# Reading a nanobody's interface with a PilZ domain

The target is a bacterial PilZ domain-containing protein. Its binding site spans a group of strands, neighbouring loops and helical residues near both ends of the chain.

Target sequence: MTSEKNRRYPRVPVEIDATLCILLPEQTFQPIVKSAKIVDLSERGAMVEFHGDDSIVRELLRATRYCRLGINPGQGLPEKLIGKAVWVQPISEESGGVRCRVGLYFEEVDDAIVEQLRAYVTKRLRELAAEESQS

Starting nanobody: QVQLQESGGGLVQPGGSLRLSCAASGLSIRYNYMSWYRQAPGKERELVATTGRGGSSAQYADSVKGRFTISRDNAKNTVSLQMNSLKPEDTAVYYCNLDESTWDSPKQYWGQGTQVTVSS

None of these binders has been made or assayed; all structures and binding effects are computed. Numbering runs sequentially along each chain, without an antibody scheme. Each step mutates the parent sequence, the best nanobody so far.

## CDR3 and CDR2

Step 1. Binder T102, in CDR3, rests against target R11 and hydrogen-bonds through its backbone to target W87. Does T102A improve predicted binding?

Prediction: Yes, and it becomes the parent sequence. Alanine keeps the backbone bond but loses the R11 contact, while binder S101 gains packing on target M47. A smaller side chain may let the loop settle.

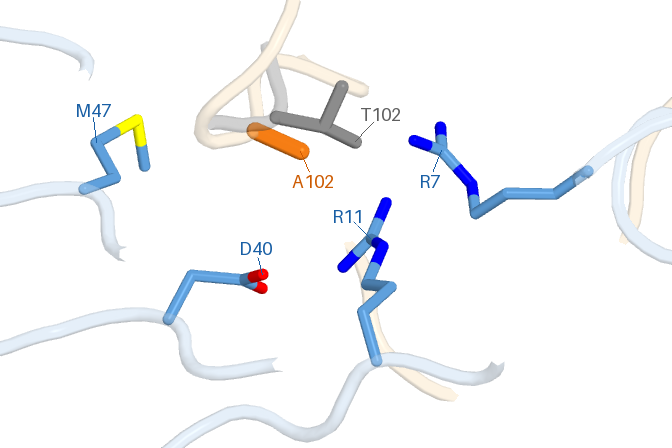
T102A, with the old side chain gray, the new one orange and target R7, R11, D40 and M47 blue. Dashes in these pictures mark polar contacts in a single prediction; the text follows the consensus of the predictions, so the two can differ.

Step 2. In CDR2, R53 salt-bridges target D40, bonds to V39's backbone, touches P13 and lies near like-charged R11. Binder S56 hydrogen-bonds to target E15, and CDR3's D99 pairs with target R101. Is the R53Y/S56R/D99Y variant expected to bind worse?

Prediction: Yes, far worse, with no reliable binding mode. Removing two salt bridges is a plausible cause, though no mutation can be singled out.

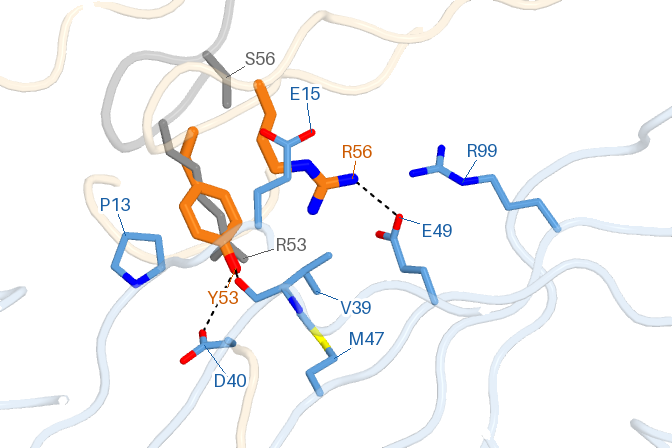
R53Y and S56R near target P13, E15, V39 and D40.

Step 3. Binder R53 pairs with target D40, A102 bonds to target W87, and CDR3's D104 pairs with target R7. Is the modelled effect of R53I/A102L/D104Q on affinity positive, negative or null?

Prediction: Strongly negative, and the model cannot place the nanobody confidently. Lost charge pairs, crowding by leucine or both could be responsible.

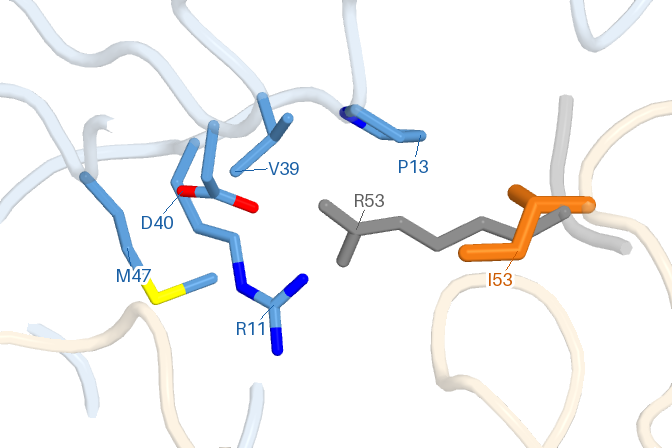
R53I, overlaid on the parent pose, near target R11, V39 and D40.

Step 4. Binder S57, in CDR2, has no stable target contact. What would you expect S57Y to do to binding strength?

Prediction: Probably weaken it. Tyrosine finds no steady partner either. Binder Y33 gains a hydrogen bond to target E49, but binder R30 and N32 lose their links to target E132 and R11, suggesting that the ring shifts the nanobody.

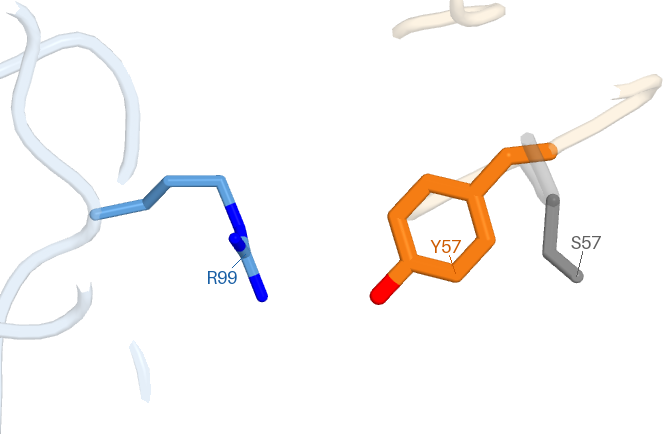
S57Y near target R99, with the parent overlaid on the new pose.

Step 5. Binder R53 makes polar contacts with target V39 and D40. If we make R53A alone, do we lose predicted affinity?

Prediction: Yes, it falls. Alanine retains only the P13 contact, although binder Y33 now touches target V39. Arginine's reach and charge appear worth the nearby repulsion from R11.

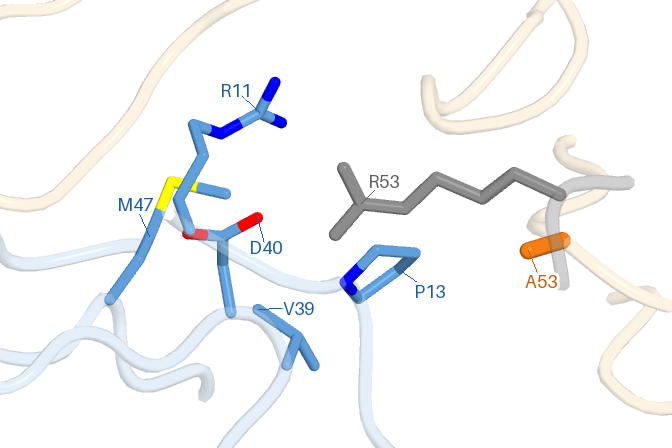
R53A beside target R11, P13, V39 and D40.

Step 6. CDR3's E100 hydrogen-bonds through its backbone to target R11. How does E100Y fare against the parent sequence?

Prediction: Far worse, leaving the pose uncertain. Tyrosine could make the same backbone bond, so the likelier problem is a bulky, neutral ring replacing an acid near target arginines.

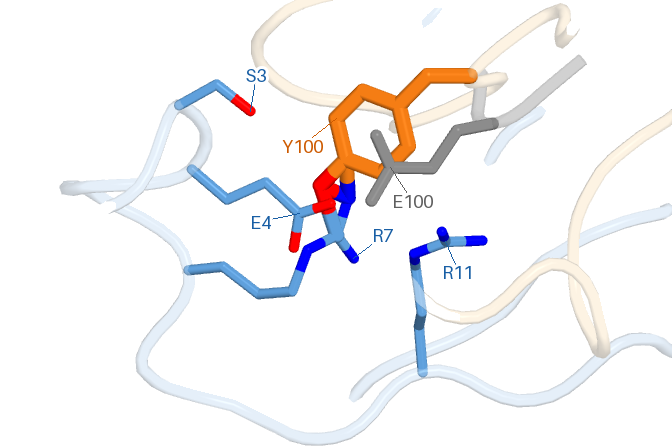
E100Y near target E4, R7 and R11.

Step 7. Binder S101, in CDR3, lies against target M47. Does S101N represent an improvement in modelled binding?

Prediction: No, a large regression, with no dependable pose. Asparagine's larger amide may not fit where the loop meets the target's strand.

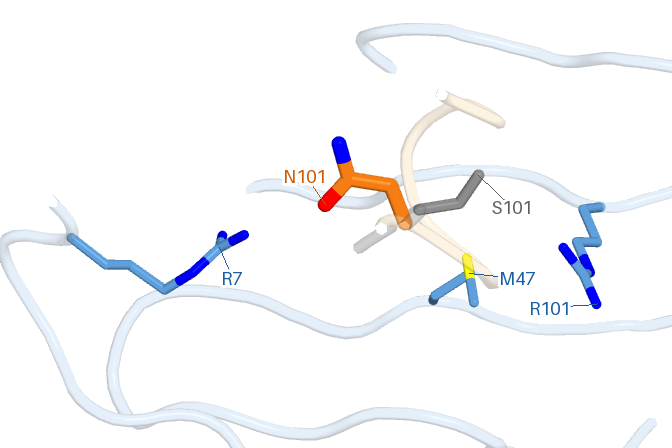
S101N, overlaid on the parent pose, near target R7, M47 and R101.

Step 8. CDR3's P106 rests on target W87. Is the P106L variant predicted to bind worse?

Prediction: Yes, much worse, and no clear docking emerges. Leucine is also nonpolar, so the loss may reflect proline's compact ring and its restraint on the backbone.

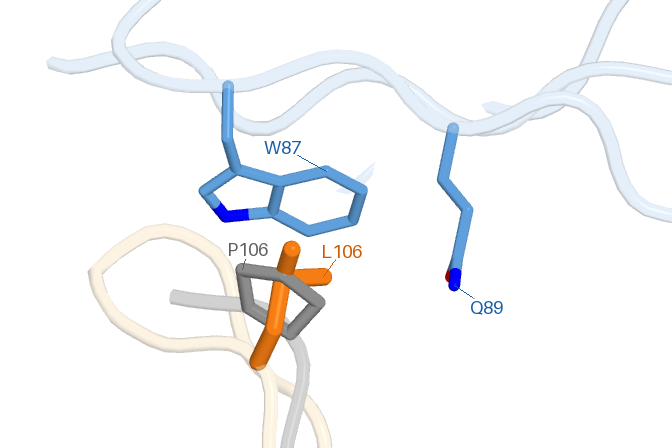
P106L beside target W87 and Q89.

## CDR2 and its surroundings

Step 9. Binder G54, in CDR2, only grazes target R124 and L128. Is G54L's effect on computed affinity positive, negative or null?

Prediction: Positive, and G54L joins T102A in the parent sequence. Leucine packs against target P13, V14 and E15. Binder R53 leaves target R11 and P13 to bond with V14's backbone and salt-bridge E15. Binder Y33 also bonds to E15, while N32 loses its bond to target R11. Leucine probably fills unused space and steers R53 toward better partners.

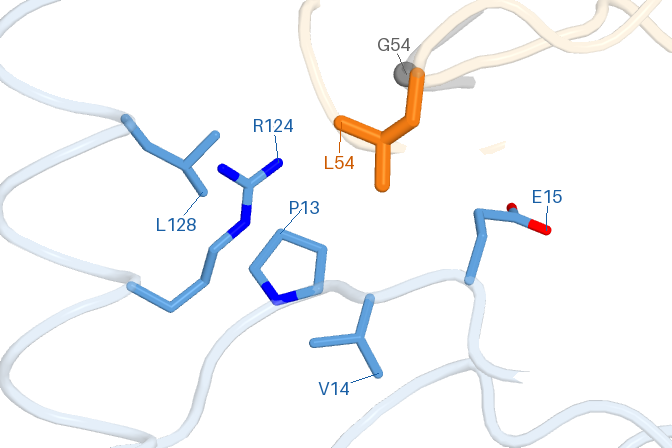
G54L near target P13, V14 and E15, with the parent overlaid on the new pose.

Step 10. Binder S57 still lacks a steady contact. With L54 present, what would you expect of S57Y?

Prediction: Probably weaker binding. Tyrosine merely brushes target E15. Binder Y33, L47 and L54 lose contacts with target E15, S92 and V14 respectively, and framework E44 approaches like-charged target E93. The ring seems to disturb more than it adds.

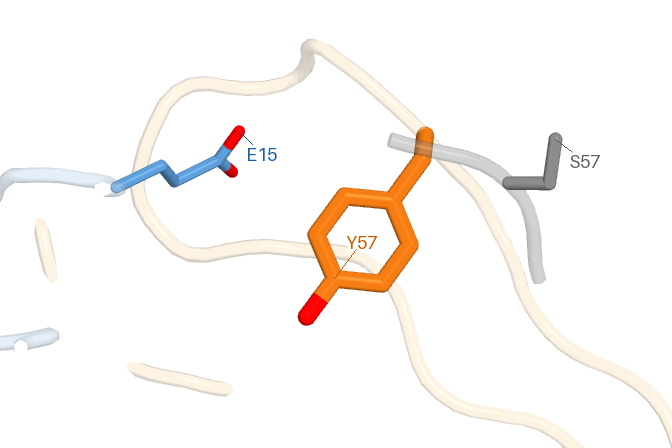
S57Y beside target E15.

Step 11. CDR1's L27 has no lasting target contact, binder R53 engages target V14, E15 and V39, and binder A102 meets target R11 and W87. If we make L27A/R53S/A102L, do we lose predicted affinity?

Prediction: Yes, it falls sharply, with no trustworthy pose. Losing R53's polar contacts probably contributes, but the three effects cannot be separated.

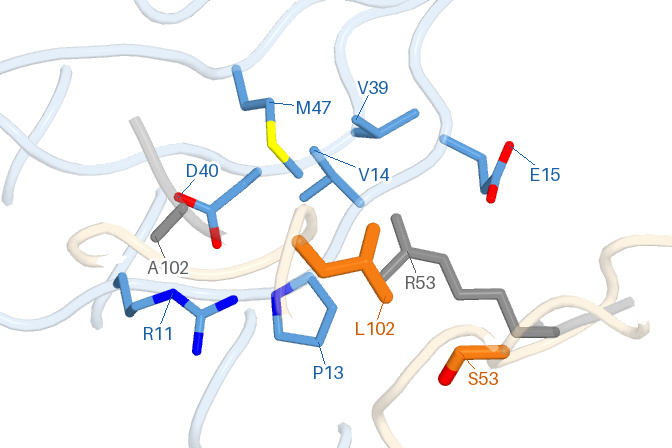
A102L and R53S, overlaid on the parent pose, near target R11, E15, V39 and M47.

## The CDR3 pocket and CDR1

Step 12. CDR3's W103 nestles among target R44, G45, A46 and Y105, hydrogen-bonding to S42 and, through its backbone, W87. How does W103F compare with the parent sequence?

Prediction: It fares worse. Phenylalanine keeps the packing and backbone bond and also touches target L104, but cannot hydrogen-bond to S42. The pocket apparently favors tryptophan's larger ring and its NH donor.

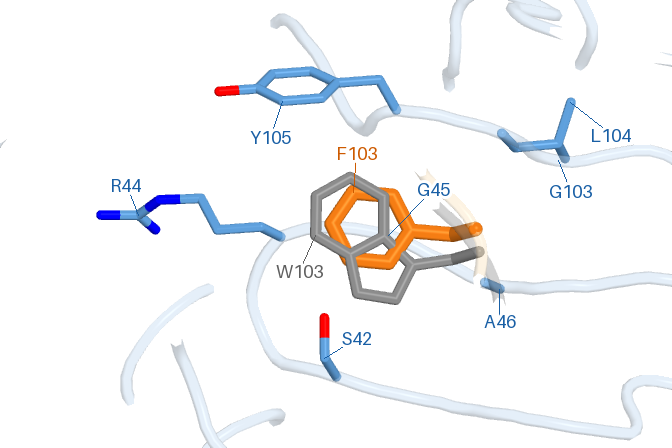
W103F among target S42, R44, G45, A46 and Y105.

Step 13. In CDR1, N32 has no steady contact, while Y33 bonds to target E15 and touches R101. CDR3's E100 skims target R7 and R11. Does N32R/Y33F/E100D improve predicted binding?

Prediction: Yes, and all three enter the parent sequence. Binder R32 salt-bridges target E4, and binder D100 salt-bridges target R11, though each also lies near the other's like-charged partner. Binder F33 gives up the E15 bond and packs on target V39 and R101. Complementary charges may explain the gain, but no mutation is tested alone.

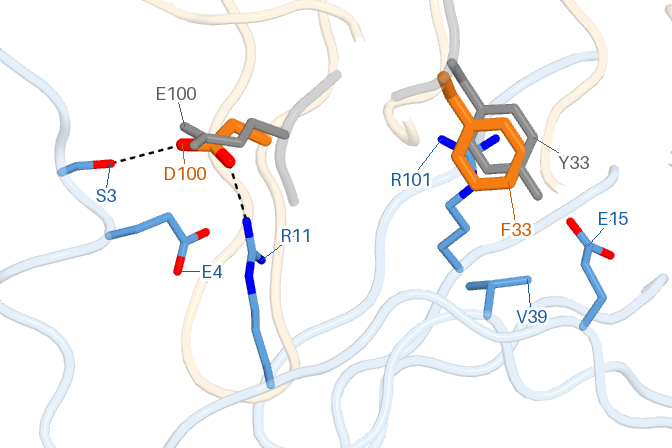
Y33F and E100D near target E4, R11, V39 and R101.

Step 14. CDR1's Y31 packs against target P13 and L128 and bonds to L128's backbone; CDR2's G52 and S57 have no stable contacts. Is Y31G/G52S/S57Y expected to bind worse?

Prediction: Yes, worse. Binder S52 and Y57 both reach target E15, but G31 scarcely meets P13, and binder R53 loses its V14 bond and E15 salt bridge. The new contacts apparently fail to repay these losses.

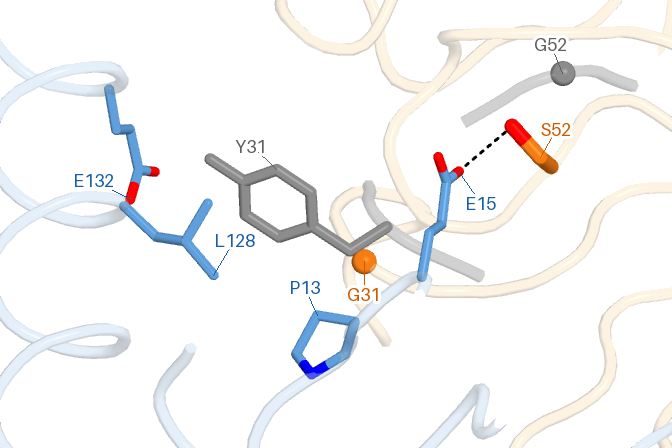
Y31G and G52S near target P13, E15, L128 and E132.

## The CDR2 and CDR3 flanks

Step 15. Binder G52 has no steady partner, S56 grazes target E15, and D104 pairs with target R7. Is the predicted effect of G52S/S56G/D104E positive, negative or null?

Prediction: Negative. Binder E104 keeps the R7 bridge, S52 brushes target E15, and G56 loses contact. Binder R32 loses target E4, and R53 loses V14 and E15. These indirect losses may be the cost, though which mutation causes them is unclear.

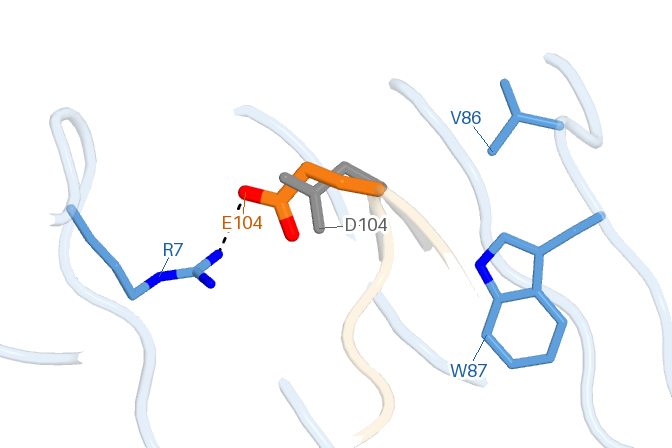
D104E near target R7, V86 and W87.

Step 16. Binder S57 lacks a stable contact, D104 pairs with target R7, and CDR3's Q108 hydrogen-bonds to target Q89. What would you expect S57Y/D104E/Q108H to do to binding?

Prediction: Probably weaken it. Both CDR3 contacts survive and Y57 skims target E15 and E49, but binder R53 again loses its V14 and E15 bonds. S57Y is suspect, given its showing alone, though the others may contribute.

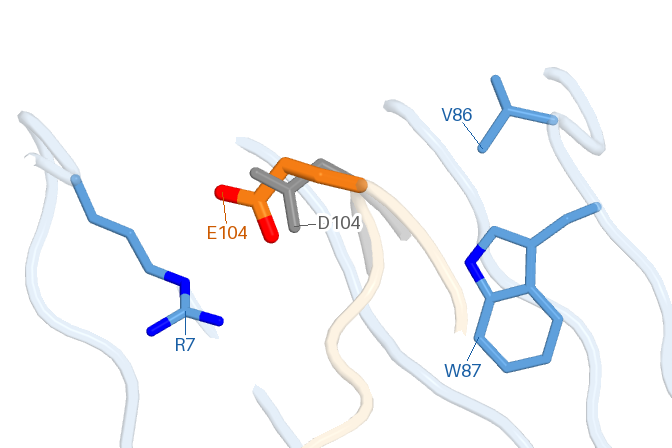
D104E beside target R7, V86 and W87.

Step 17. Binder P106 still rests on target W87. If we make P106M, do we lose modelled affinity?

Prediction: Yes, a great deal. Methionine touches both W87 and Q89, yet binder R53 loses its V14 and E15 bonds. As with leucine, removing proline's backbone restraint may outweigh any added packing.

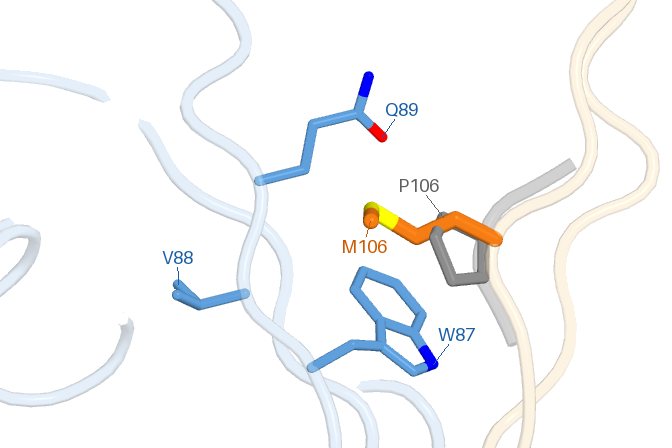
P106M near target W87, V88 and Q89.

Step 18. CDR2's S56 only brushes target E15. How does S56G alone fare against the parent sequence?

Prediction: Worse. Glycine makes no steady contact, and binder R53 loses its E15 salt bridge. Added flexibility may loosen the loop that positions the arginine.

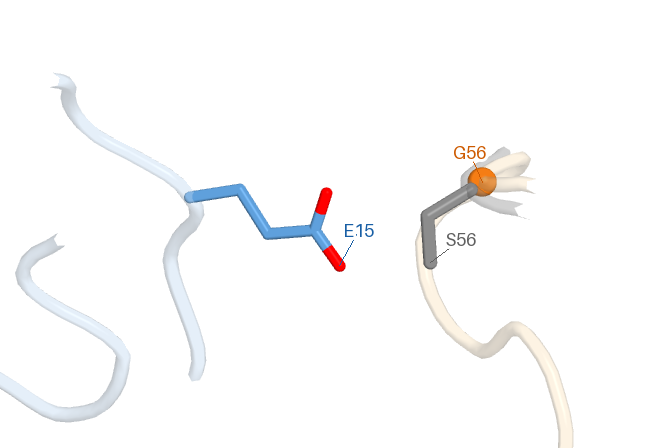
S56G beside target E15.

## What this target wants

The best design comes from step 13 and carries N32R, Y33F, G54L, E100D and T102A. It is predicted to bind far better than the starting nanobody, with a confidently modelled interface.

Final nanobody: QVQLQESGGGLVQPGGSLRLSCAASGLSIRYRFMSWYRQAPGKERELVATTGRLGSSAQYADSVKGRFTISRDNAKNTVSLQMNSLKPEDTAVYYCNLDDSAWDSPKQYWGQGTQVTVSS

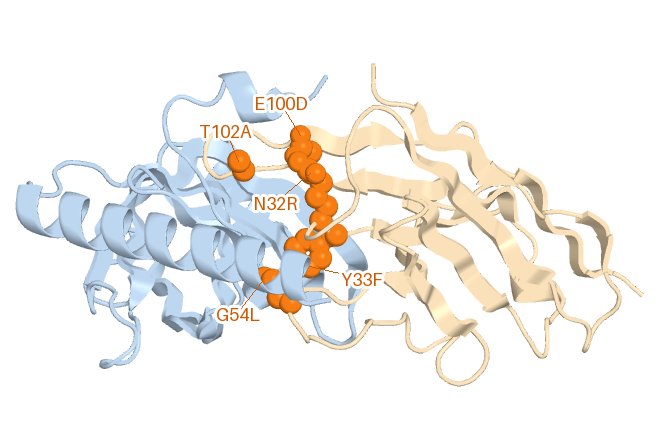
The final complex, target pale blue and binder pale orange, with mutated side chains as orange spheres.

In CDR3, the predictions favor tryptophan at 103 for the pocket by target S42, proline at 106 against target W87, and small residues at 101 and 102. Acids at binder 99, 100 and 104 meet target R101, R11 and R7, although their separate contributions are not isolated.

In CDR2, they favor arginine at 53, reaching target V14, E15 and V39, beside leucine at 54 on the target's P13–E15 loop. In CDR1, the favored design pairs arginines at 30 and 32 with target E132 and E4, and sets aromatic rings at 31 against target P13 and L128 and at 33 against V39 and R101.

The predictions argue against tyrosine at binder 57 or 100, glycine at 56, asparagine at 101, and replacing R53, W103 or P106. They also warn against gaining a local contact at the expense of bonds elsewhere, especially those of binder R53.